# Minibinder replacements against the type I-F CRISPR-associated endoribonuclease Cas6/Csy4

Target, Cas6/Csy4 from Pseudomonas: MKPASYVDYTLKVGNRASMDEVAQCAAFLMKALHAGFSEMKDKFALALPHLNEKSPQKKISTFRVFADSMNEHVQLHEFITRSGYLDTHFVASFPKAVPADFAGPYKAFSRIRIKSRAHGVLRLKKMLEVDANGDAWINVQSRENGHRFQMYIQSHTAETGTDGVVNGYGLSQAENLLFLPDL

Starting binder: SIEEFLKLLDDPELREAFRKYYKAFILYFRTFLKQIYGVEIENMLDNEELRKIFVKRFKEFIENHKKLEQ

Computed backbone of the complex, before any changes:
Amino acid sequence: MKPASYVDYTLKVGNRASMDEVAQCAAFLMKALHAGFSEMKDKFALALPHLNEKSPQKKISTFRVFADSMNEHVQLHEFITRSGYLDTHFVASFPKAVPADFAGPYKAFSRIRIKSRAHGVLRLKKMLEVDANGDAWINVQSRENGHRFQMYIQSHTAETGTDGVVNGYGLSQAENLLFLPDL
Amino acid sequence: SIEEFLKLLDDPELREAFRKYYKAFILYFRTFLKQIYGVEIENMLDNEELRKIFVKRFKEFIENHKKLEQ
Repeated sequence: MKPASYVDYTLKVGNRASMDEVAQCAAFLMKALHAGFSEMKDKFALALPHLNEKSPQKKISTFRVFADSMNEHVQLHEFITRSGYLDTHFVASFPKAVPADFAGPYKAFSRIRIKSRAHGVLRLKKMLEVDANGDAWINVQSRENGHRFQMYIQSHTAETGTDGVVNGYGLSQAENLLFLPDL
Repeated sequence: SIEEFLKLLDDPELREAFRKYYKAFILYFRTFLKQIYGVEIENMLDNEELRKIFVKRFKEFIENHKKLEQ
């Protein structure tokens, strides 16, 4: 995809909202976006523009969704509204343009993976390192099996954009990063 | 109807843009009214403050889209 247009989905939380309140709103938003991304495959990519903020609540306060054009955003918004996902947990912006003269920086967003061979102490150490670094996390319920888990998200920085592959959550695959404008 | 909203726009350039972007703008503005003011869009035309907000928001929407056409 070519990330020429974006919509910001902002969590409707108070200025002093707890992490639990923020996490609940983020989980609802991720559920809505994942449903829309599954309906319109390979059309959207997700960024967290505040991931570099120190506050865990602020890191996930805005979901920035990129698409090729305004048409994709209109279709996504229509889907979310008709499917009953639009509620009091978030507000969507109007679609905005990436400036024609945008020259960087770019960021890719990917899920942090723990190697399948990791066991016991090694797995725990990795999880503690993620928590200590203050990496962003989102509570997710799998659409396929209903299991709940925490999805940890990291970013990568580049000077130029690239074509890449995203999953059903709009996140880059580790071997093929999609670098999005860092606006 | 589109004609009722066009009456709120005095500027010929804004009216022309509204005809072009009407469906997209109304889709977003409908949800904005409901989420922020608790008002259905069918009822906004009787409220002067909401009519002013409509005009202001449409001008902002068009300014963003002028950047896309360059």

Nothing was measured in the lab: all structures and effects on binding were predicted by a model.

## T31R

The first candidate replaced T31, in helix 2 of the starting binder, which had no reliable placement on the target. T31R was likely a setback. The placement remained uncertain, so contacts could not explain the result, and the starting design remained the template.

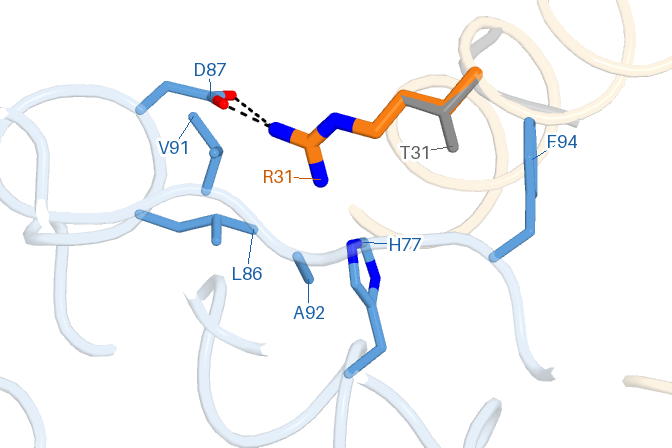
T31R near target H77, L86 and F94, with the old binder overlaid on the new pose (old side chain gray, new orange, target residues blue). These views use one predicted model apiece and draw its polar contacts as dashes; only those that persist from model to model count as bonds in the text.

## R57Y

R57, in binder helix 4, likewise had no contacts that could be trusted. Carrying R57Y, the binder was predicted to attach far more firmly. A credible complex emerged, with Y57 against target F94. An aromatic ring probably suited this nonpolar loop residue better than a flexible, charged arginine. This candidate became the template.

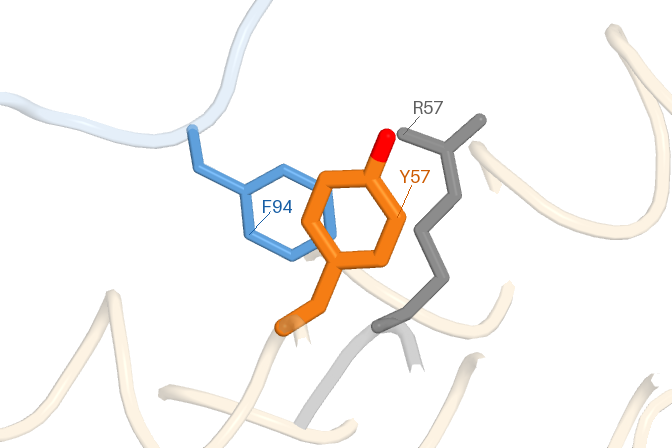
R57Y beside target F94.

## Q35F

Q35, in binder helix 2, hydrogen-bonded to the backbone of target F90 and rested against V91. The Q35F mutation severely compromised predicted affinity and was dropped. The binder no longer settled convincingly on the target. Phenylalanine lacks glutamine's amide, suggesting that the bond to the target strand had helped position the helix.

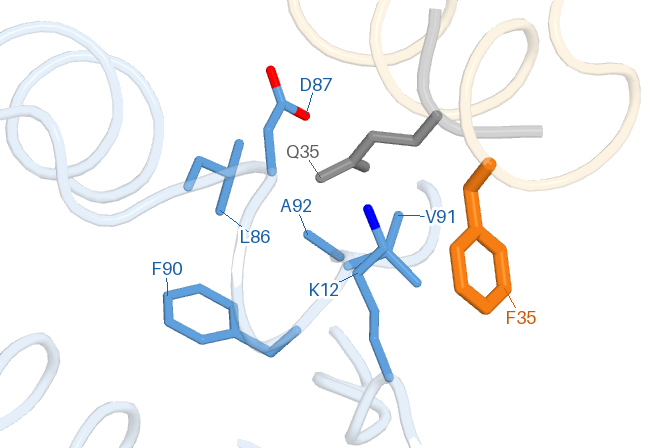
Q35F with target D87, F90 and V91.

## A24W

A24, in binder helix 2, touched target V74. The modelled grip of the A24W variant loosened, and the template stayed. W24 added contact with target M70, and new backbone hydrogen bonds formed elsewhere, but binder F25, F29 and F32 all left target F94. The bulky indole may have levered the helix away from that residue.

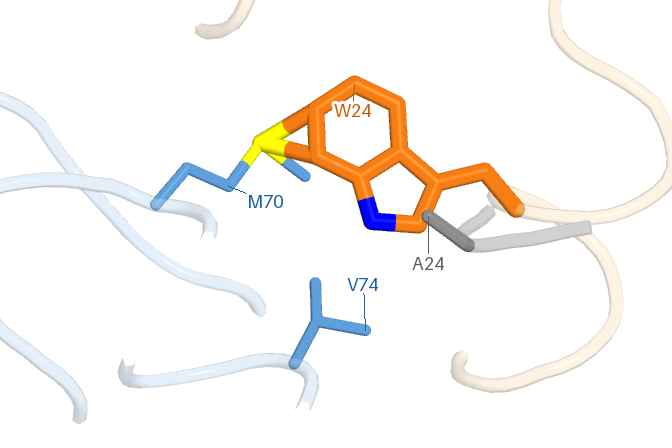
A24W beside target M70 and V74.

## Y28F+L68I

Binder Y28, in helix 2, lay against target V74, H77, F94 and P95 and hydrogen-bonded to the H73 backbone. L68, in helix 4, touched target A4, S5, M70 and A97. Y28F+L68I was likely a large improvement, and both were carried forward.

F28 gave up the hydrogen bond but packed against H73 and the same other neighbors, while I68 met target S5, S69 and A97. Binder L27 gained contact with V74 and a backbone hydrogen bond to H77, as A24 drew away from V74. Removing a hydroxyl may have let the ring sit better in a largely nonpolar site, but neither replacement was tried alone, so the credit could not be divided.

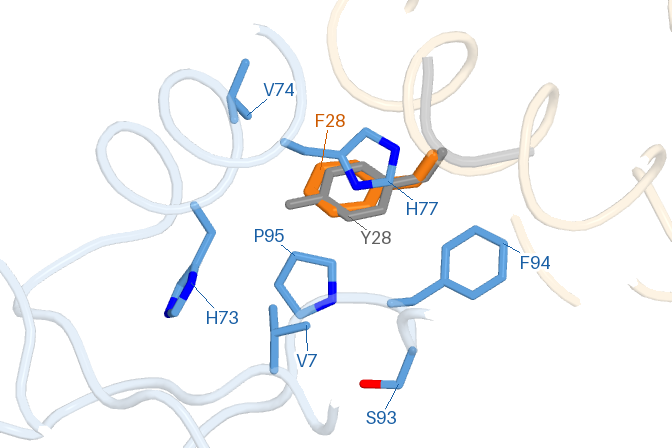
Y28F among target H73, V74, H77, F94 and P95.

## N64M

N64, in binder helix 4, touched target K96 and hydrogen-bonded to the A97 backbone. Carrying N64M, the binder was expected to attach far less firmly, so N64 stayed. Methionine still touched K96 but lost the bond. Binder Q35 also lost target L86 and D87, and F61 lost P95. A short polar side chain probably helped hold the wider interface in register.

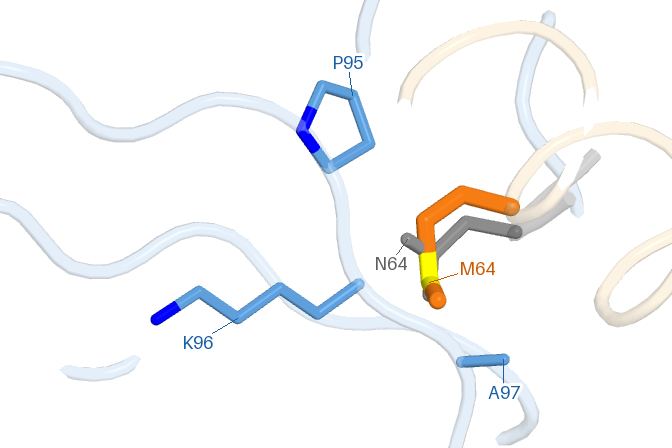
N64M beside target P95, K96 and A97.

## H65A

H65, in binder helix 4, leaned on target M70. The H65A mutation boosted predicted affinity and joined the template. Alanine only grazed M70, while binder I68 gained contact with target K96. Removing the imidazole may have relieved crowding and let the end of the helix settle.

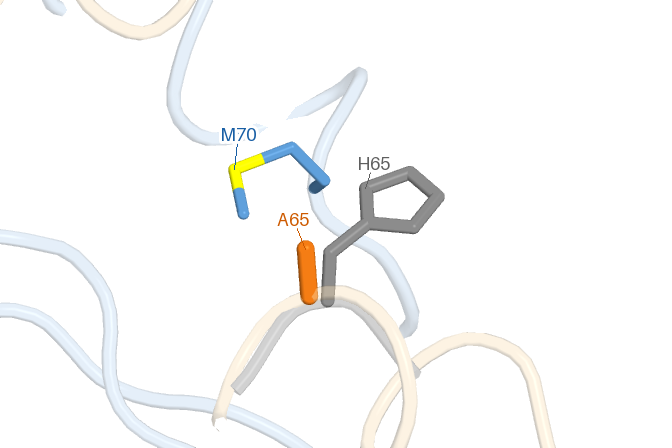
H65A beside target M70.

## F61L

F61, in binder helix 4, contacted target M70 and P95. The computed grip of the F61L variant loosened, and F61 was retained. Leucine kept M70 but traded P95 for F94, and binder I68 lost target K96. A flat aromatic ring probably fitted against the proline better than a smaller, branched side chain.

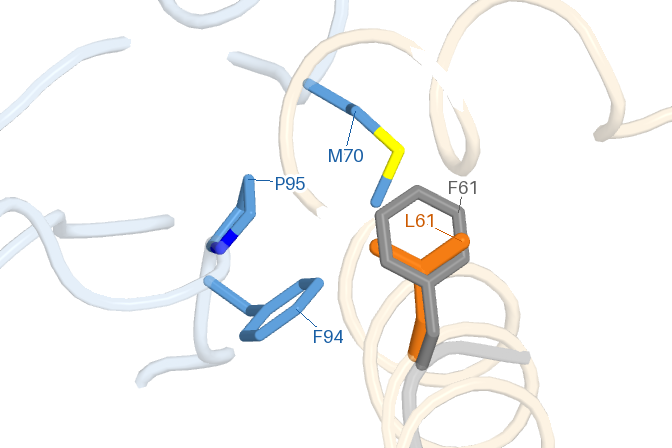
F61L with target M70, F94 and P95.

## A24I

In the current template, binder A24 only brushed target V74. A24I was likely a wash and was not adopted. I24 packed against M70 and V74, binder Q35 gained a hydrogen bond to the target's A92 backbone, and I68 reached M70 and P95. The position apparently had room for isoleucine, though not for tryptophan in the earlier template, but the extra contacts brought no clear benefit.

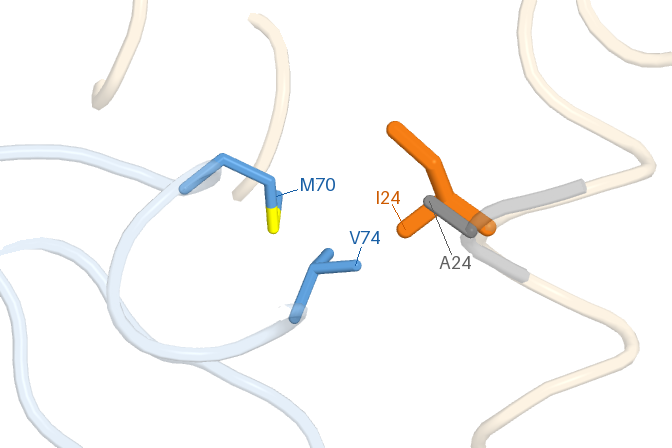
A24I beside target M70 and V74.

## F32V

F32, in binder helix 2, rested on target F94. Carrying F32V, the binder was predicted to attach less firmly, leaving the template unchanged. Valine still touched F94, and binder I68 gained target P95. The smaller side chain probably covered less of the F94 ring, and valine's branching is also less favorable in a helix.

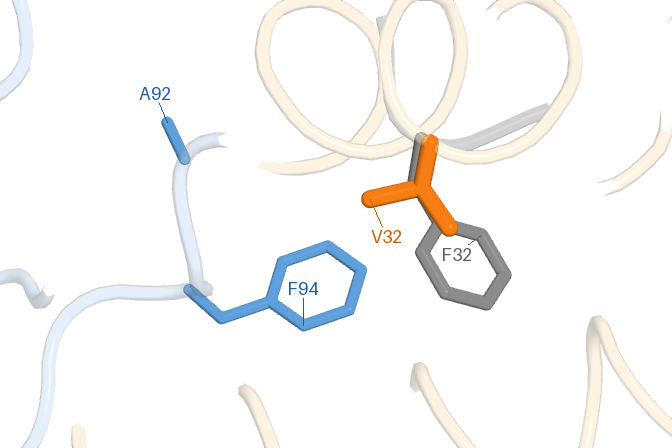
F32V with target A92 and F94.

## F25Y

F25, in binder helix 2, also lay against target F94. The F25Y mutation left predicted affinity about the same and was not kept. Tyrosine preserved the contact, suggesting that the ring did the work and the hydroxyl was simply tolerated.

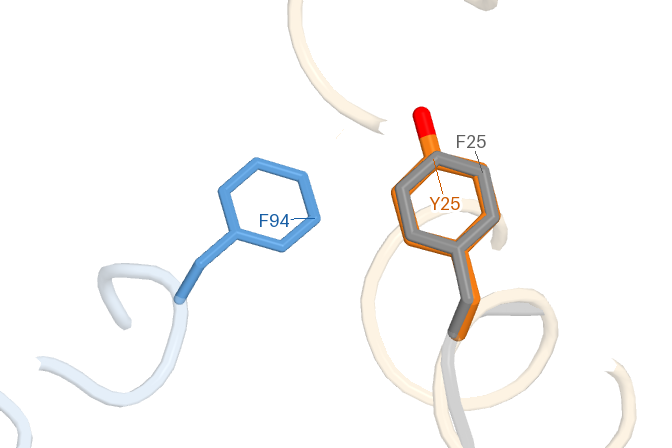
F25Y beside target F94.

## K67L

K67, near the end of binder helix 4, touched target A97. The modelled grip of the K67L variant neither tightened nor loosened appreciably, and K67 stayed. Leucine also touched A97, so the contact probably depended on side-chain carbons rather than on lysine's charge.

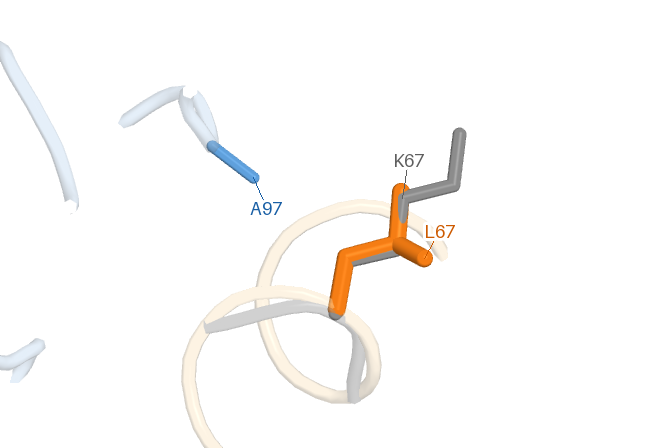
K67L beside target A97.

## N64D

Binder N64 still packed against target K96 and bonded to the A97 backbone. N64D was likely a wash, and the template was unchanged. Unlike methionine, aspartate preserved both interactions, pointing to a need for a short hydrogen-bonding group. Its negative charge offered no evident advantage beside K96.

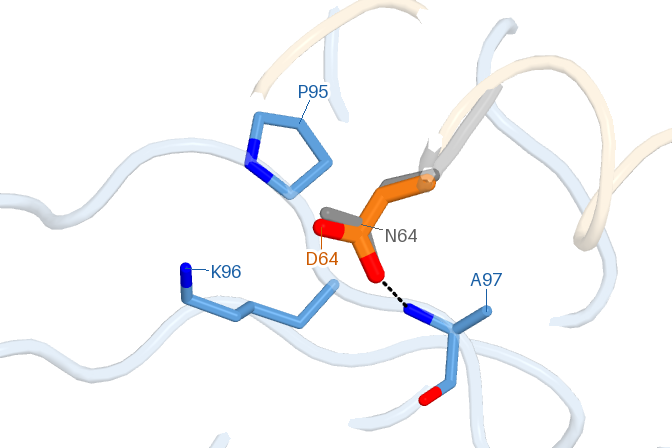
N64D beside target P95, K96 and A97.

## L27Y

L27, in binder helix 2, lay along target V74, H77 and E78, with its backbone hydrogen-bonded to H77. Carrying L27Y, the binder was expected to attach less firmly, so L27 remained. Tyrosine kept the bond and the V74 and E78 contacts but no longer packed against H77. The long, rigid ring probably fitted this helical surface less snugly.

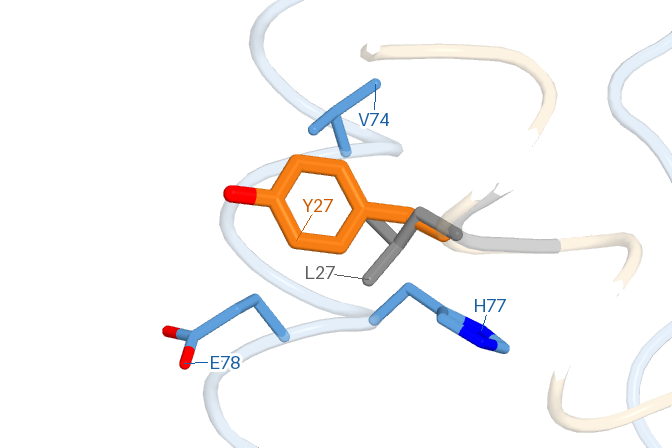
L27Y along target V74, H77 and E78.

## F25Y+L27Y

This candidate replaced both binder F25, which touched target F94, and L27, which touched V74, H77 and E78. The F25Y+L27Y pair compromised predicted affinity and was discarded. Y25 kept F94, while Y27 again lost its packing against H77. Given the single replacements, L27Y was the probable cause.

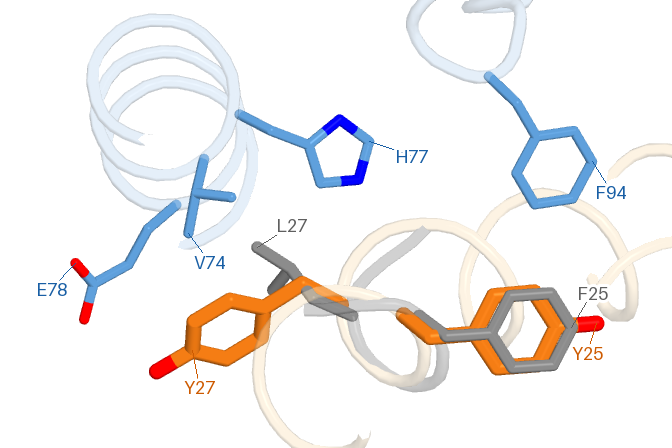
F25Y+L27Y with target V74, H77, E78 and F94.

## I68S

I68, in binder helix 4, nestled among target S5, S69, K96 and A97. The computed grip of the I68S variant loosened, and I68 was retained. Serine touched only A97, although binder A65 moved onto target M70. It was probably too small to bridge these separate stretches of the target as leucine and isoleucine had.

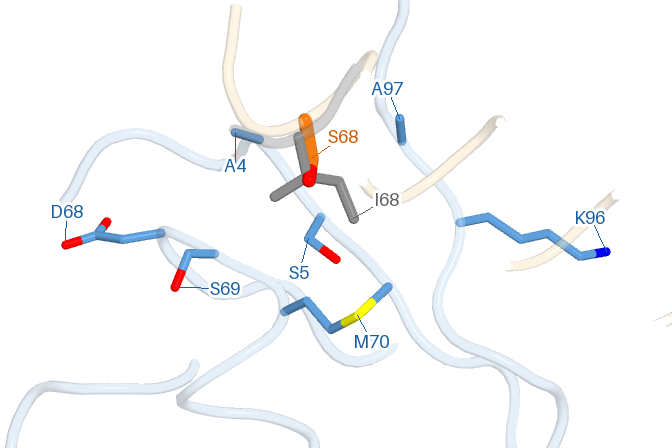
I68S near target S5, S69, K96 and A97.

## Final design and target preferences

The best design carried Y28F+R57Y+H65A+L68I. It had a confidently modelled interface and was predicted to bind far better than the start.

Final binder: SIEEFLKLLDDPELREAFRKYYKAFILFFRTFLKQIYGVEIENMLDNEELRKIFVKYFKEFIENAKKIEQ

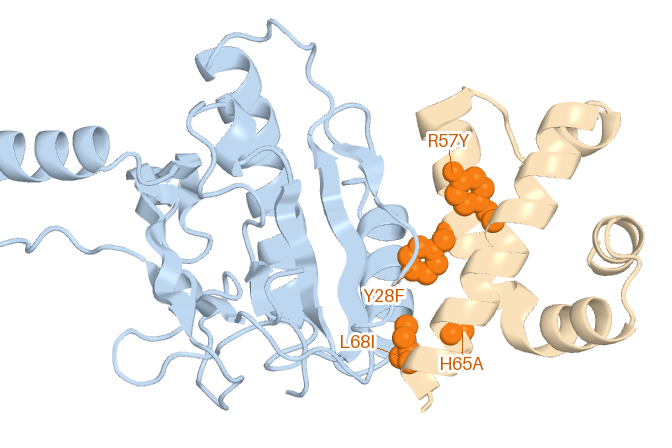
The final complex, with the target pale blue, the binder pale orange and side chains differing from the start as orange spheres.

The predictions favored an aromatic cluster around target F94, formed by binder F25, F28, F29, F32 and Y57, with F61 against neighboring P95 and M70. Position 25 also accepted tyrosine. They preferred leucine to tyrosine at 27 against the target's V74–E78 helix, and a sizeable aliphatic side chain at 68, although F28 and I68 were only introduced together.

Polar anchors flanked this core: binder Q35 bonded to the backbone of target D87 and F90, and position 64 needed a short polar group, asparagine or aspartate, for the A97 backbone. Binder T31 also bonded to target H77, and I36 touched V91. Alanine was favored over histidine at 65, while 67 accepted lysine or leucine.

Above all, the predictions argued against nonpolar replacements for the anchors at 35 and 64. They also disfavored tryptophan at 24, smaller side chains at 32, 61 and 68, and, on evidence from an uncertain pose, arginine at 31.